The binder covers a mostly helical surface of a DUF1330 domain-containing protein from Actinomycetes. Arginines and glutamates surround a small patch of alanines and leucines, and a neighbouring strand adds a tyrosine and more arginines.

Target sequence: MTAYVIAEAKHLDTPEVRRYRELAQASIALYGGRYLVRGALPDALEGDWPDGNRMTVIEFPSLEQAKTWYASPEYEQARATRSDLSGRRMLFIEGLAQQPD

The starting binder is a nanobody (VHH): EVQLLESGGGEVQPGGSLRLSCAASGFTVSDYLTSWYRQAPGKQREWVSIILRDGLTFYAESVKGRFTISRDNAKNTLYLQMSSLRAEDTAVYYCARLPDDDEGGYGYDQVDYWGQGTLVTVKP

This is the structural model for those sequences.
């Protein structure tokens, strides 16, 4: 079943965060992921949203593939470029089953 | 303004080699993530390789060890050196620029510009 990685993070415009985004993008492509939303500011019509936090949604072919990506050496390279950013959230969730043709 | 122009495709025997070139204009090739994709007849376009701004490279498993992506910044050109070619490598090969986006991903594809493609045929 298709799975989604939903991430929330503060937007910072630094060389370290730019490098992270490059390496993350490459690692996602390598493991069959596809961005549906990348670093977008949500329109919070109900409830509070943390100041300046951006949302990313990535589609993977399966939850197993998404977790394989997360644990991969290629994504670890991306993670290693960042200073510790408190308040990050990254959620992995299965989507609905695809209907047959 | 932005253009990507592939060349170097052709027919080759199994085990042979080709070098594909992608001449870029309207942007500096080293300022972006750039990539090769391919599309075999009747199949979906698939990712082949990527080169990052600092020159680090990644490859699809099916081509790892046989293909090498590189660029020449003075010529503003991306390359794909292909060796040990197999019939399964027959495809139209496209170079691509990936978007450089820190402000949001709304409505973007994973690739913002494609080249026209160059055909590689590996004879059976």
């Amino acid at each position: 079943m298709t799975a989604y990685v939903i991430a929330e993070a503060k937007h910072l415009d630094t060389p370290e965060v730019r490098r992270y985004r490059e390496l993350a993008q490459a690692s996602i492509a390598l493991y069959g992921g596809r961005y549906l939303v990348r670093g977008a500011l949500p329109d919070a019509l109900e409830g509070d949203w943390p100041d300046g936090n951006r949302m990313t949604v990535i589609e993977f072919p399966s939850l197993e593939q998404a977790k394989t990506w997360y644990a991969s050496p290629e994504y670890e390279q991306a993670r290693a470029t960042r200073s510790d950013l408190s308040g990050r959230r990254m959620l992995f969730i299965e989507g609905l089953a695809q209907q047959p043709d | 303004e932005v253009q990507l122009l592939e060349s170097g495709g052709g027919e080759v025997q199994p085990g042979g080699s080709l070098r594909l070139s992608c001449a870029a204009s309207g942007f500096t090739v080293s300022d972006y993530l750039t990539s090769w994709y391919r599309q075999a007849p009747g199949k979906q376009r698939e990712w082949v390789s990527i080169i990052l701004r600092d020159g680090l490279t990644f490859y699809a498993e099916s081509v790892k060890g046989r293909f090498t992506i590189s660029r020449d910044n003075a010529k503003n050109t991306l390359y794909l050196q292909m060796s040990s070619l197999r019939a399964e490598d027959t495809a139209v090969y496209y170079c691509a620029r990936l978007p450089d986006d820190d402000e949001g991903g709304y409505g973007y594809d994973q690739v913002d510009y494609w080249g026209q493609g160059t055909l590689v045929t590996v004879k059976p």

Residues are numbered sequentially along each chain, not by an antibody scheme, and CDR1 to CDR3 are the nanobody's binding loops. All structures and outcomes are computed, and none has been checked by experiment. Each mutant is made from the template, the best design so far.

## Mutant 1

Q: How do L56Y in CDR2 and D109W and Q110F in CDR3 affect the binder's affinity?

A: Predicted affinity decreases. All three substitutions add aromatic rings, but neither the starting template nor the mutant docks reliably, so contacts cannot explain the loss.

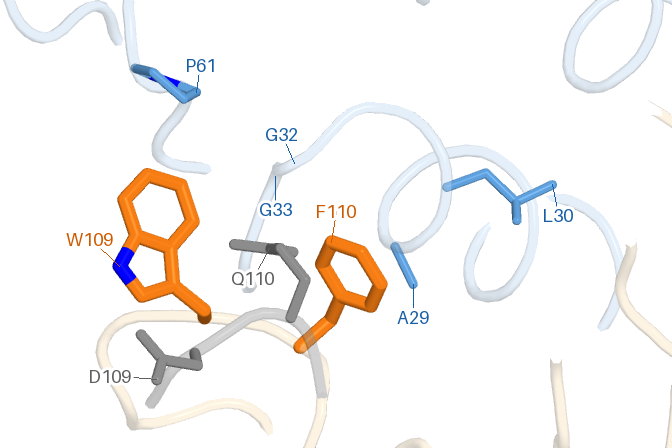
Q110F and D109W, template overlaid on the mutant's pose, near target Ala29, Leu30 and Pro61; old side chains are gray, new ones orange and target residues blue. These views use one predicted model apiece and draw its polar contacts as dashes; only those that persist from model to model count as bonds in the text.

## Mutant 2

Q: Can I order L33D, G104W and Y106V without worrying about losing binding?

A: No, binding is expected to drop. CDR1 gains a charge, while CDR3 gains one ring and loses another. Neither design has a dependable pose to show which matters.

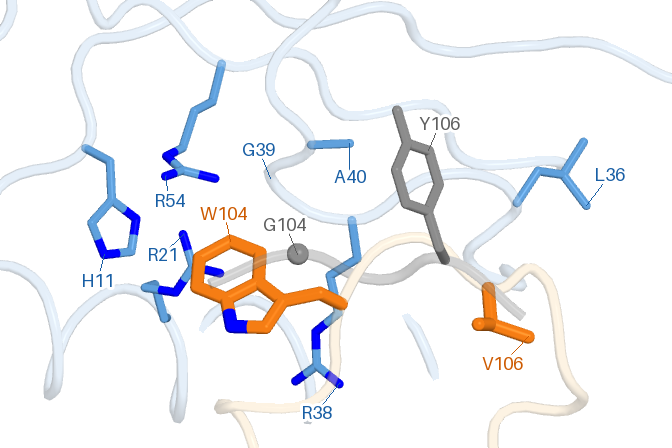
G104W and Y106V, with target residues including Arg21, Leu36 and Arg38.

## Mutant 3

Q: Would Q110F alone hurt how this binder sticks to the target?

A: Yes, it is predicted to hurt. A hydrophobic ring replaces a polar amide in CDR3, and the binder's placement remains too uncertain to suggest why this matters.

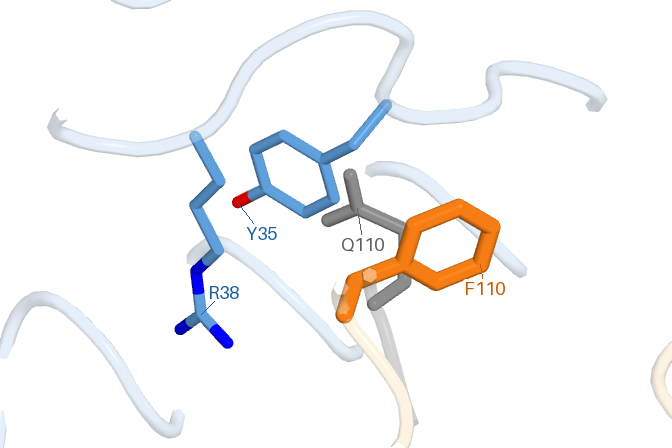
Q110F, template overlaid on the mutant's pose, with target Tyr35 and Arg38.

## Mutant 4

Q: What does D102T in CDR3 do to affinity?

A: It has no discernible effect on predicted affinity. The mutant does adopt a defined pose, with the uncharged Thr102 against target Arg18, but the substitution is not kept.

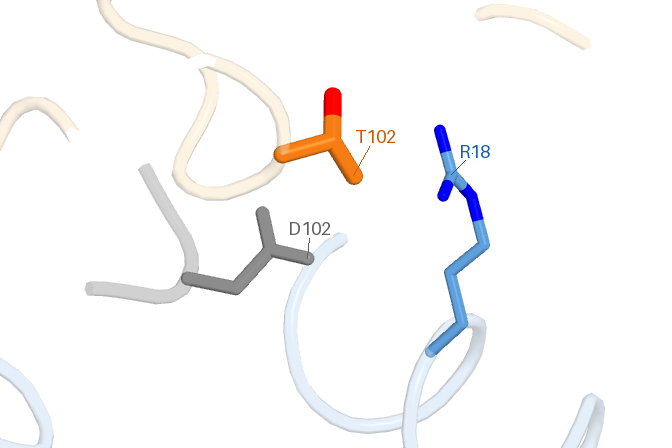
D102T, template overlaid on the mutant's pose, with target Arg18.

## Mutant 5

Q: Can I make F58L, P99G and Y106S without sacrificing binding?

A: No, predicted binding drops. CDR2 and CDR3 each lose an aromatic ring, and replacing proline with glycine may loosen CDR3. No trustworthy pose is available to test that idea.

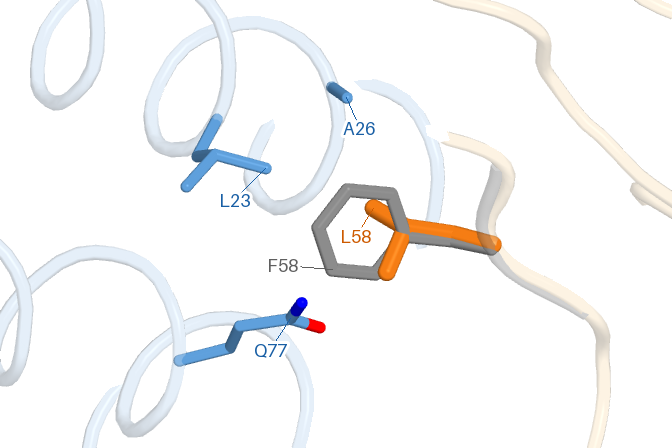
F58L, template overlaid on the mutant's pose, with target Leu23, Ala26 and Gln77.

## Mutant 6

Q: Would L33G weaken the binder's hold?

A: Yes, a weaker hold is predicted. Glycine removes this CDR1 side chain, which may cost hydrophobic surface or loop stability, though neither design docks clearly enough to tell.

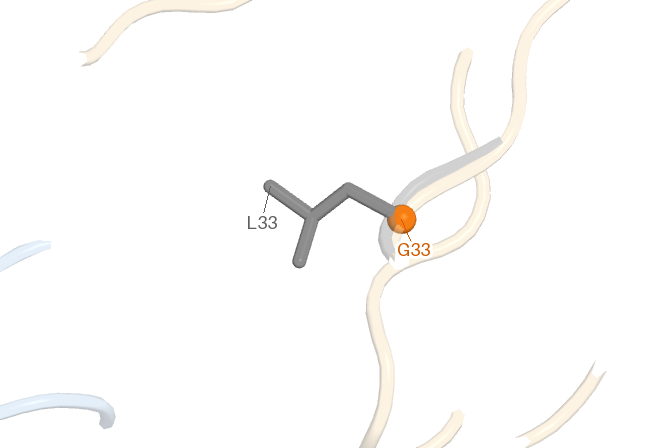
L33G, template overlaid on the mutant's pose, with no target residue close enough to draw.

## Mutant 7

Q: What is the effect of L56N on affinity?

A: Computed affinity decreases. A CDR2 leucine becomes a polar residue of similar size. With the pose still unresolved, no particular contact can be blamed.

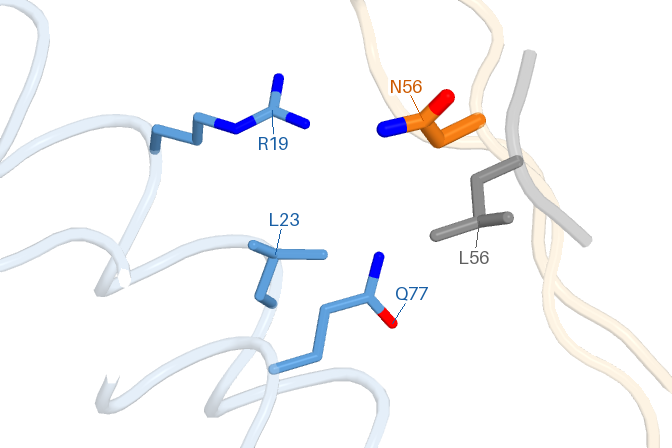
L56N, with target Arg19, Leu23 and Gln77.

## Mutant 8

Q: Can I order D100W, D102Q and Q110E and expect to keep binding?

A: No, binding is predicted to fall. These substitutions add a bulky ring to CDR3 and redistribute its negative charge, without yielding a credible pose to interpret.

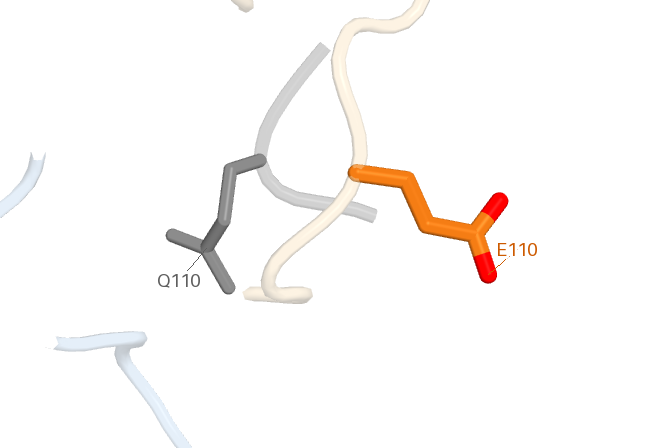
Q110E, template overlaid on the mutant's pose, with no target residue near enough to show.

## Mutant 9

Q: Would P99A, G104S and Y106S hurt binding?

A: Yes, they are predicted to hurt. CDR3 trades a proline, a glycine and a tyrosine for small side chains. Docking remains uncertain, and the starting design is still the template.

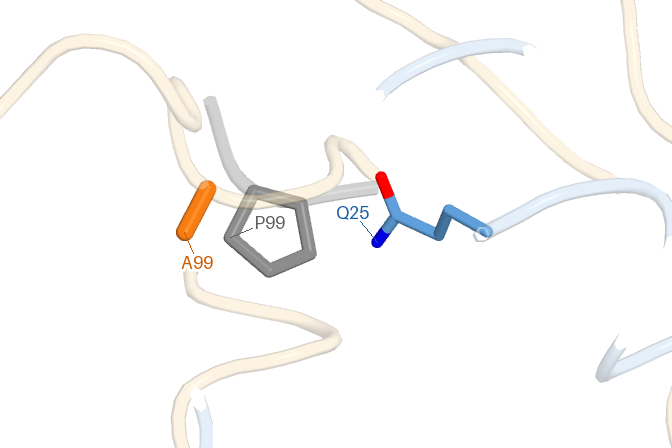
P99A, with target Gln25.

## Mutant 10

Q: How does affinity respond to L52T in CDR2 with D109W and D112F in CDR3?

A: Predicted affinity increases greatly, and this mutant becomes the template. The binder now has a defined pose, with Thr52 against target Glu22 and Trp109 against target Tyr35. Phe112 makes no lasting contact.

A small polar threonine plausibly suits the glutamate better than leucine does, and tryptophan offers the tyrosine a broad aromatic face. No single substitution can take the credit, however, and D109W also appears in mutant 1, which fares worse than the start.

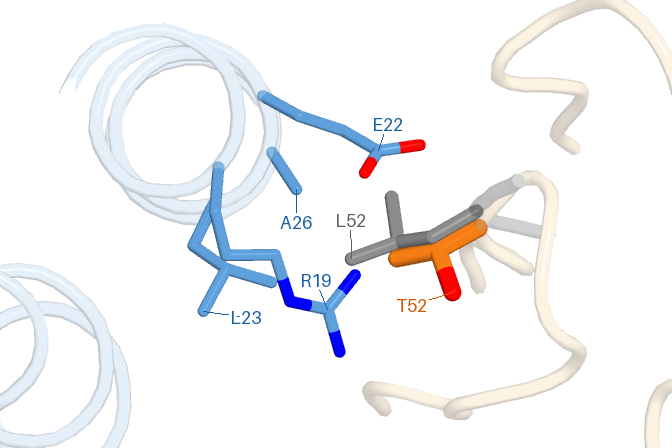
L52T, with target Arg19, Glu22, Leu23 and Ala26.

## Mutant 11

Q: Can I introduce T52R, D101W and G107L without risking binding?

A: No, predicted binding drops sharply, and the defined pose is lost. In the template, Thr52 rests on target Glu22, Asp101 forms a salt bridge with target Arg21, and Gly107 grazes target Arg38, Gly39 and Ala40. Every replacement is larger, and tryptophan cannot form the salt bridge, so crowding and lost charge pairing are both plausible causes.

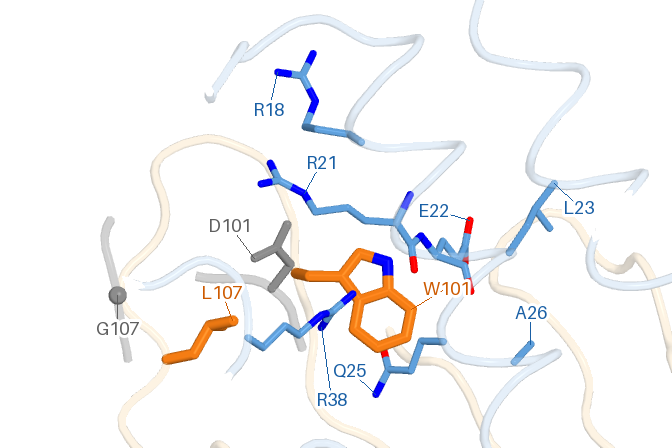
D101W and G107L, mutant overlaid on the template's pose, with target residues including Arg18, Arg21 and Arg38.

## Mutant 12

Q: Would Q110F hurt binding on this template?

A: No, the prediction shows no real effect, and the substitution is not kept. Gln110 has no stable partner, whereas Phe110 lies against target Tyr35, so an added contact need not bring a gain. The contrast with mutant 3 shows that a substitution's effect depends on its background.

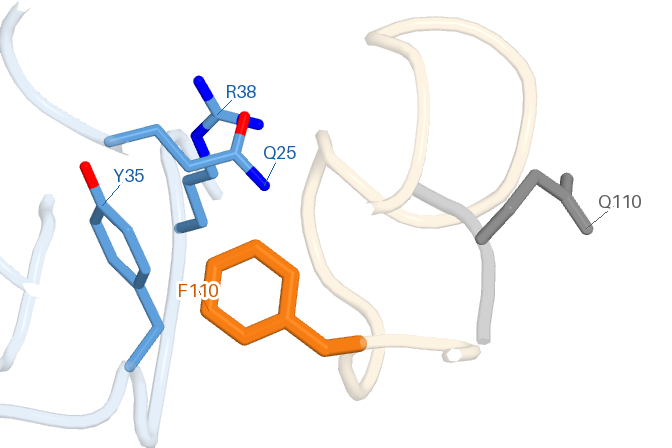
Q110F, template overlaid on the mutant's pose, with target Gln25, Tyr35 and Arg38.

## Mutant 13

Q: What happens to affinity when Q110F is combined with F58L and V111F?

A: Predicted affinity increases, and all three enter the template. In CDR2, Phe58 touches target Leu23, Ala26 and Glu74, while the smaller Leu58 meets target Leu30. Neither Phe110 nor Phe111 holds a target contact, nor do the residues they replace.

Elsewhere, binder Tyr108 gains a hydrogen bond to target Gln25 and packing against target Tyr35 and Arg38. Binder Trp47 loses its hydrogen bond to the backbone of target Ala29, and binder Tyr106 leaves target Arg54. The benefit may come from this wider resettling of the interface.

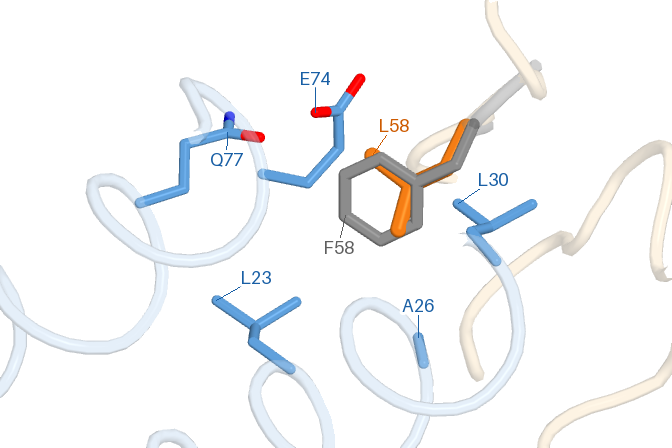
F58L, with target Leu23, Ala26, Leu30, Glu74 and Gln77.

## Mutant 14

Q: Can I order L98F without worrying about losing binding?

A: Yes, binding is predicted to improve, and Phe98 joins the template. Leucine at this CDR3 position touches target Gln25; phenylalanine keeps that contact and also reaches target Ala29. The ring probably fills space over the small alanine.

Binder Leu33 also gains contact with target Ala26, and binder Trp109 forms a hydrogen bond to the backbone of target Tyr35. The backbone of binder Pro99 gives up its hydrogen bond to target Gln25.

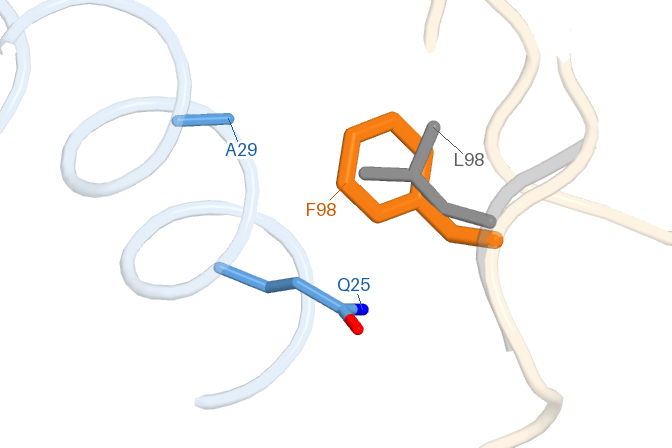
L98F, with target Gln25 and Ala29.

## Mutant 15

Q: Would I50V hurt how the binder sticks?

A: Yes, it is predicted to hurt badly. Ile50 in CDR2 sits against target Ala26 and Leu30. Valine is just one carbon smaller, yet the mutant no longer docks reliably, which suggests that this hydrophobic patch needs a close fit.

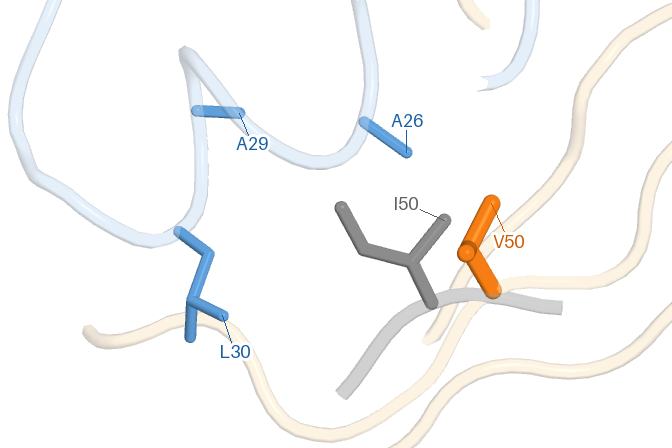
I50V, with target Ala26, Ala29 and Leu30.

## Mutant 16

Q: How do F98L, D101E and W109S, all in CDR3, affect affinity?

A: Predicted affinity decreases steeply. Leu98 keeps target Gln25 but loses Ala29. Asp101 forms salt bridges with target Arg18, Arg21 and Arg38, whereas the longer Glu101 pairs only with Arg21. Ser109 retains neither the tryptophan's packing on target Arg34 nor its hydrogen bond to the Tyr35 backbone.

Binder Tyr108 also parts from target Gln25, and binder Leu33 from target Ala26. New contacts from binder Leu56 to target Gln77 and from the binder's Pro99 backbone to target Gln25 evidently do not compensate. Undoing L98F probably explains part of the loss, but the other two substitutions cannot be separated.

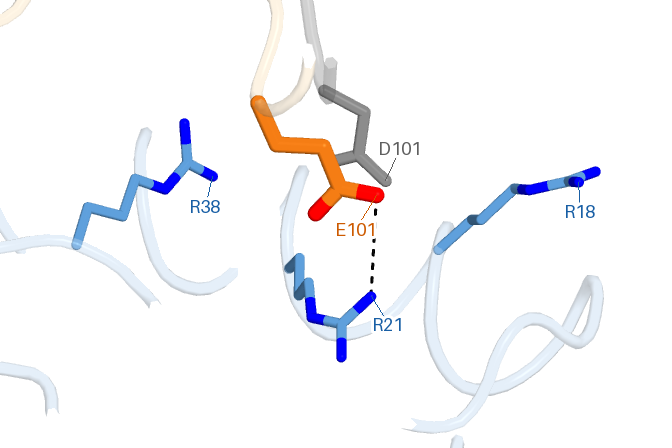
D101E, with target Arg18, Arg21 and Arg38.

## Mutant 17

Q: Can I make D102E without giving up binding?

A: Yes, binding is expected to hold steady, and the template stays unchanged. Neither acid engages the target consistently from this CDR3 position, which probably explains why the extra length is tolerated.

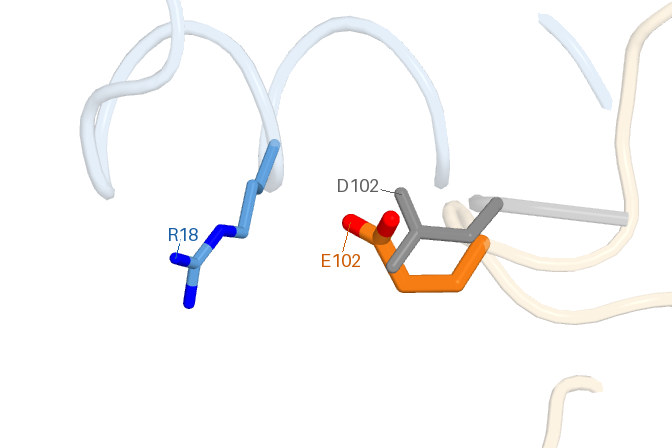
D102E, with target Arg18.

## Mutant 18

Q: Would P99A, W109S and F111V in CDR3 harm binding?

A: Yes, a large loss is predicted. Binder position 99 only brushes target Gln25 either way, and position 111 has no stable partner. Ser109 again lacks the tryptophan's contacts with target Arg34 and Tyr35, while binder Tyr108 loses its hold on target Gln25 and Arg38. Together with mutant 16, this suggests that Trp109 anchors the loop and positions its neighbour, although W109S is never tested alone.

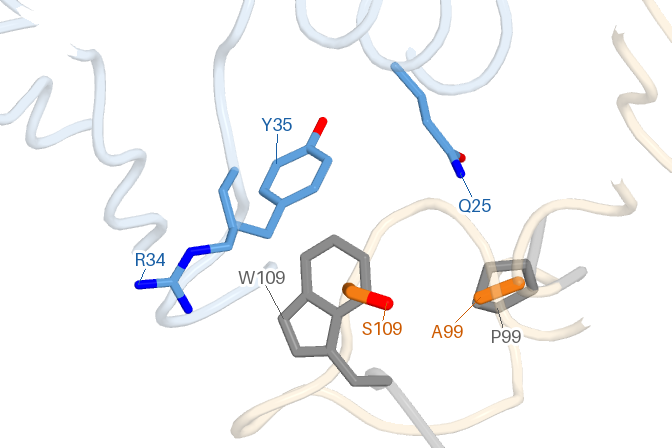
W109S and P99A, with target Gln25, Arg34 and Tyr35.

## What the target wants

The best design is mutant 14, which carries L52T, F58L, L98F, D109W, Q110F, V111F and D112F and is predicted to bind far better than the start.

Its sequence: EVQLLESGGGEVQPGGSLRLSCAASGFTVSDYLTSWYRQAPGKQREWVSIITRDGLTLYAESVKGRFTISRDNAKNTLYLQMSSLRAEDTAVYYCARFPDDDEGGYGYWFFFYWGQGTLVTVKP

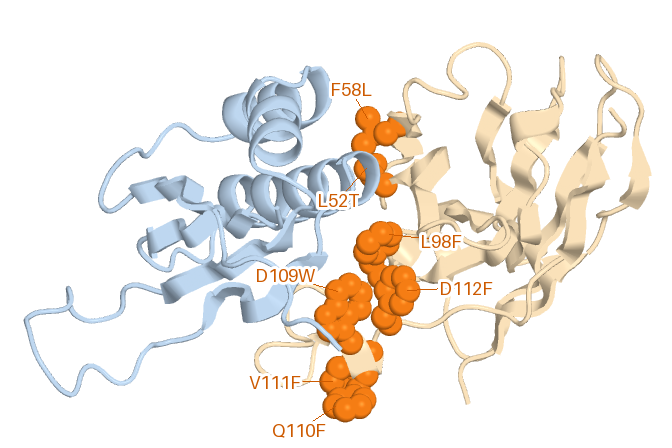
The final complex, with the target pale blue, the binder pale orange and side chains that differ from the start as orange spheres.

The predictions favor closely fitted hydrophobic side chains over target Ala26, Ala29 and Leu30. The clearest evidence is for binder Ile50 and Phe98, each tested by a single substitution, with Leu33, Leu58 and framework Trp47 completing the cover. Along the target's strand, they favor aromatics that can also form hydrogen bonds, as binder Tyr108 and Trp109 do.

At the charged rim, the favored design offers opposite charges. Binder Asp101 meets target Arg18, Arg21 and Arg38, while binder Arg53, Asp54 and Lys64 pair with target Glu22, Arg19 and Glu74, respectively. The binder's compact Thr52 fits against target Glu22.

The predictions argue against shrinking binder Ile50 or Phe98. Less directly, because the substitutions come in groups, they discourage serine at 109, replacing Asp101, and added bulk at 52 and 107. Binder position 102 tolerates both replacements tried, and the phenylalanines at 110 to 112 make no lasting target contact in the final model, so their individual value remains uncertain.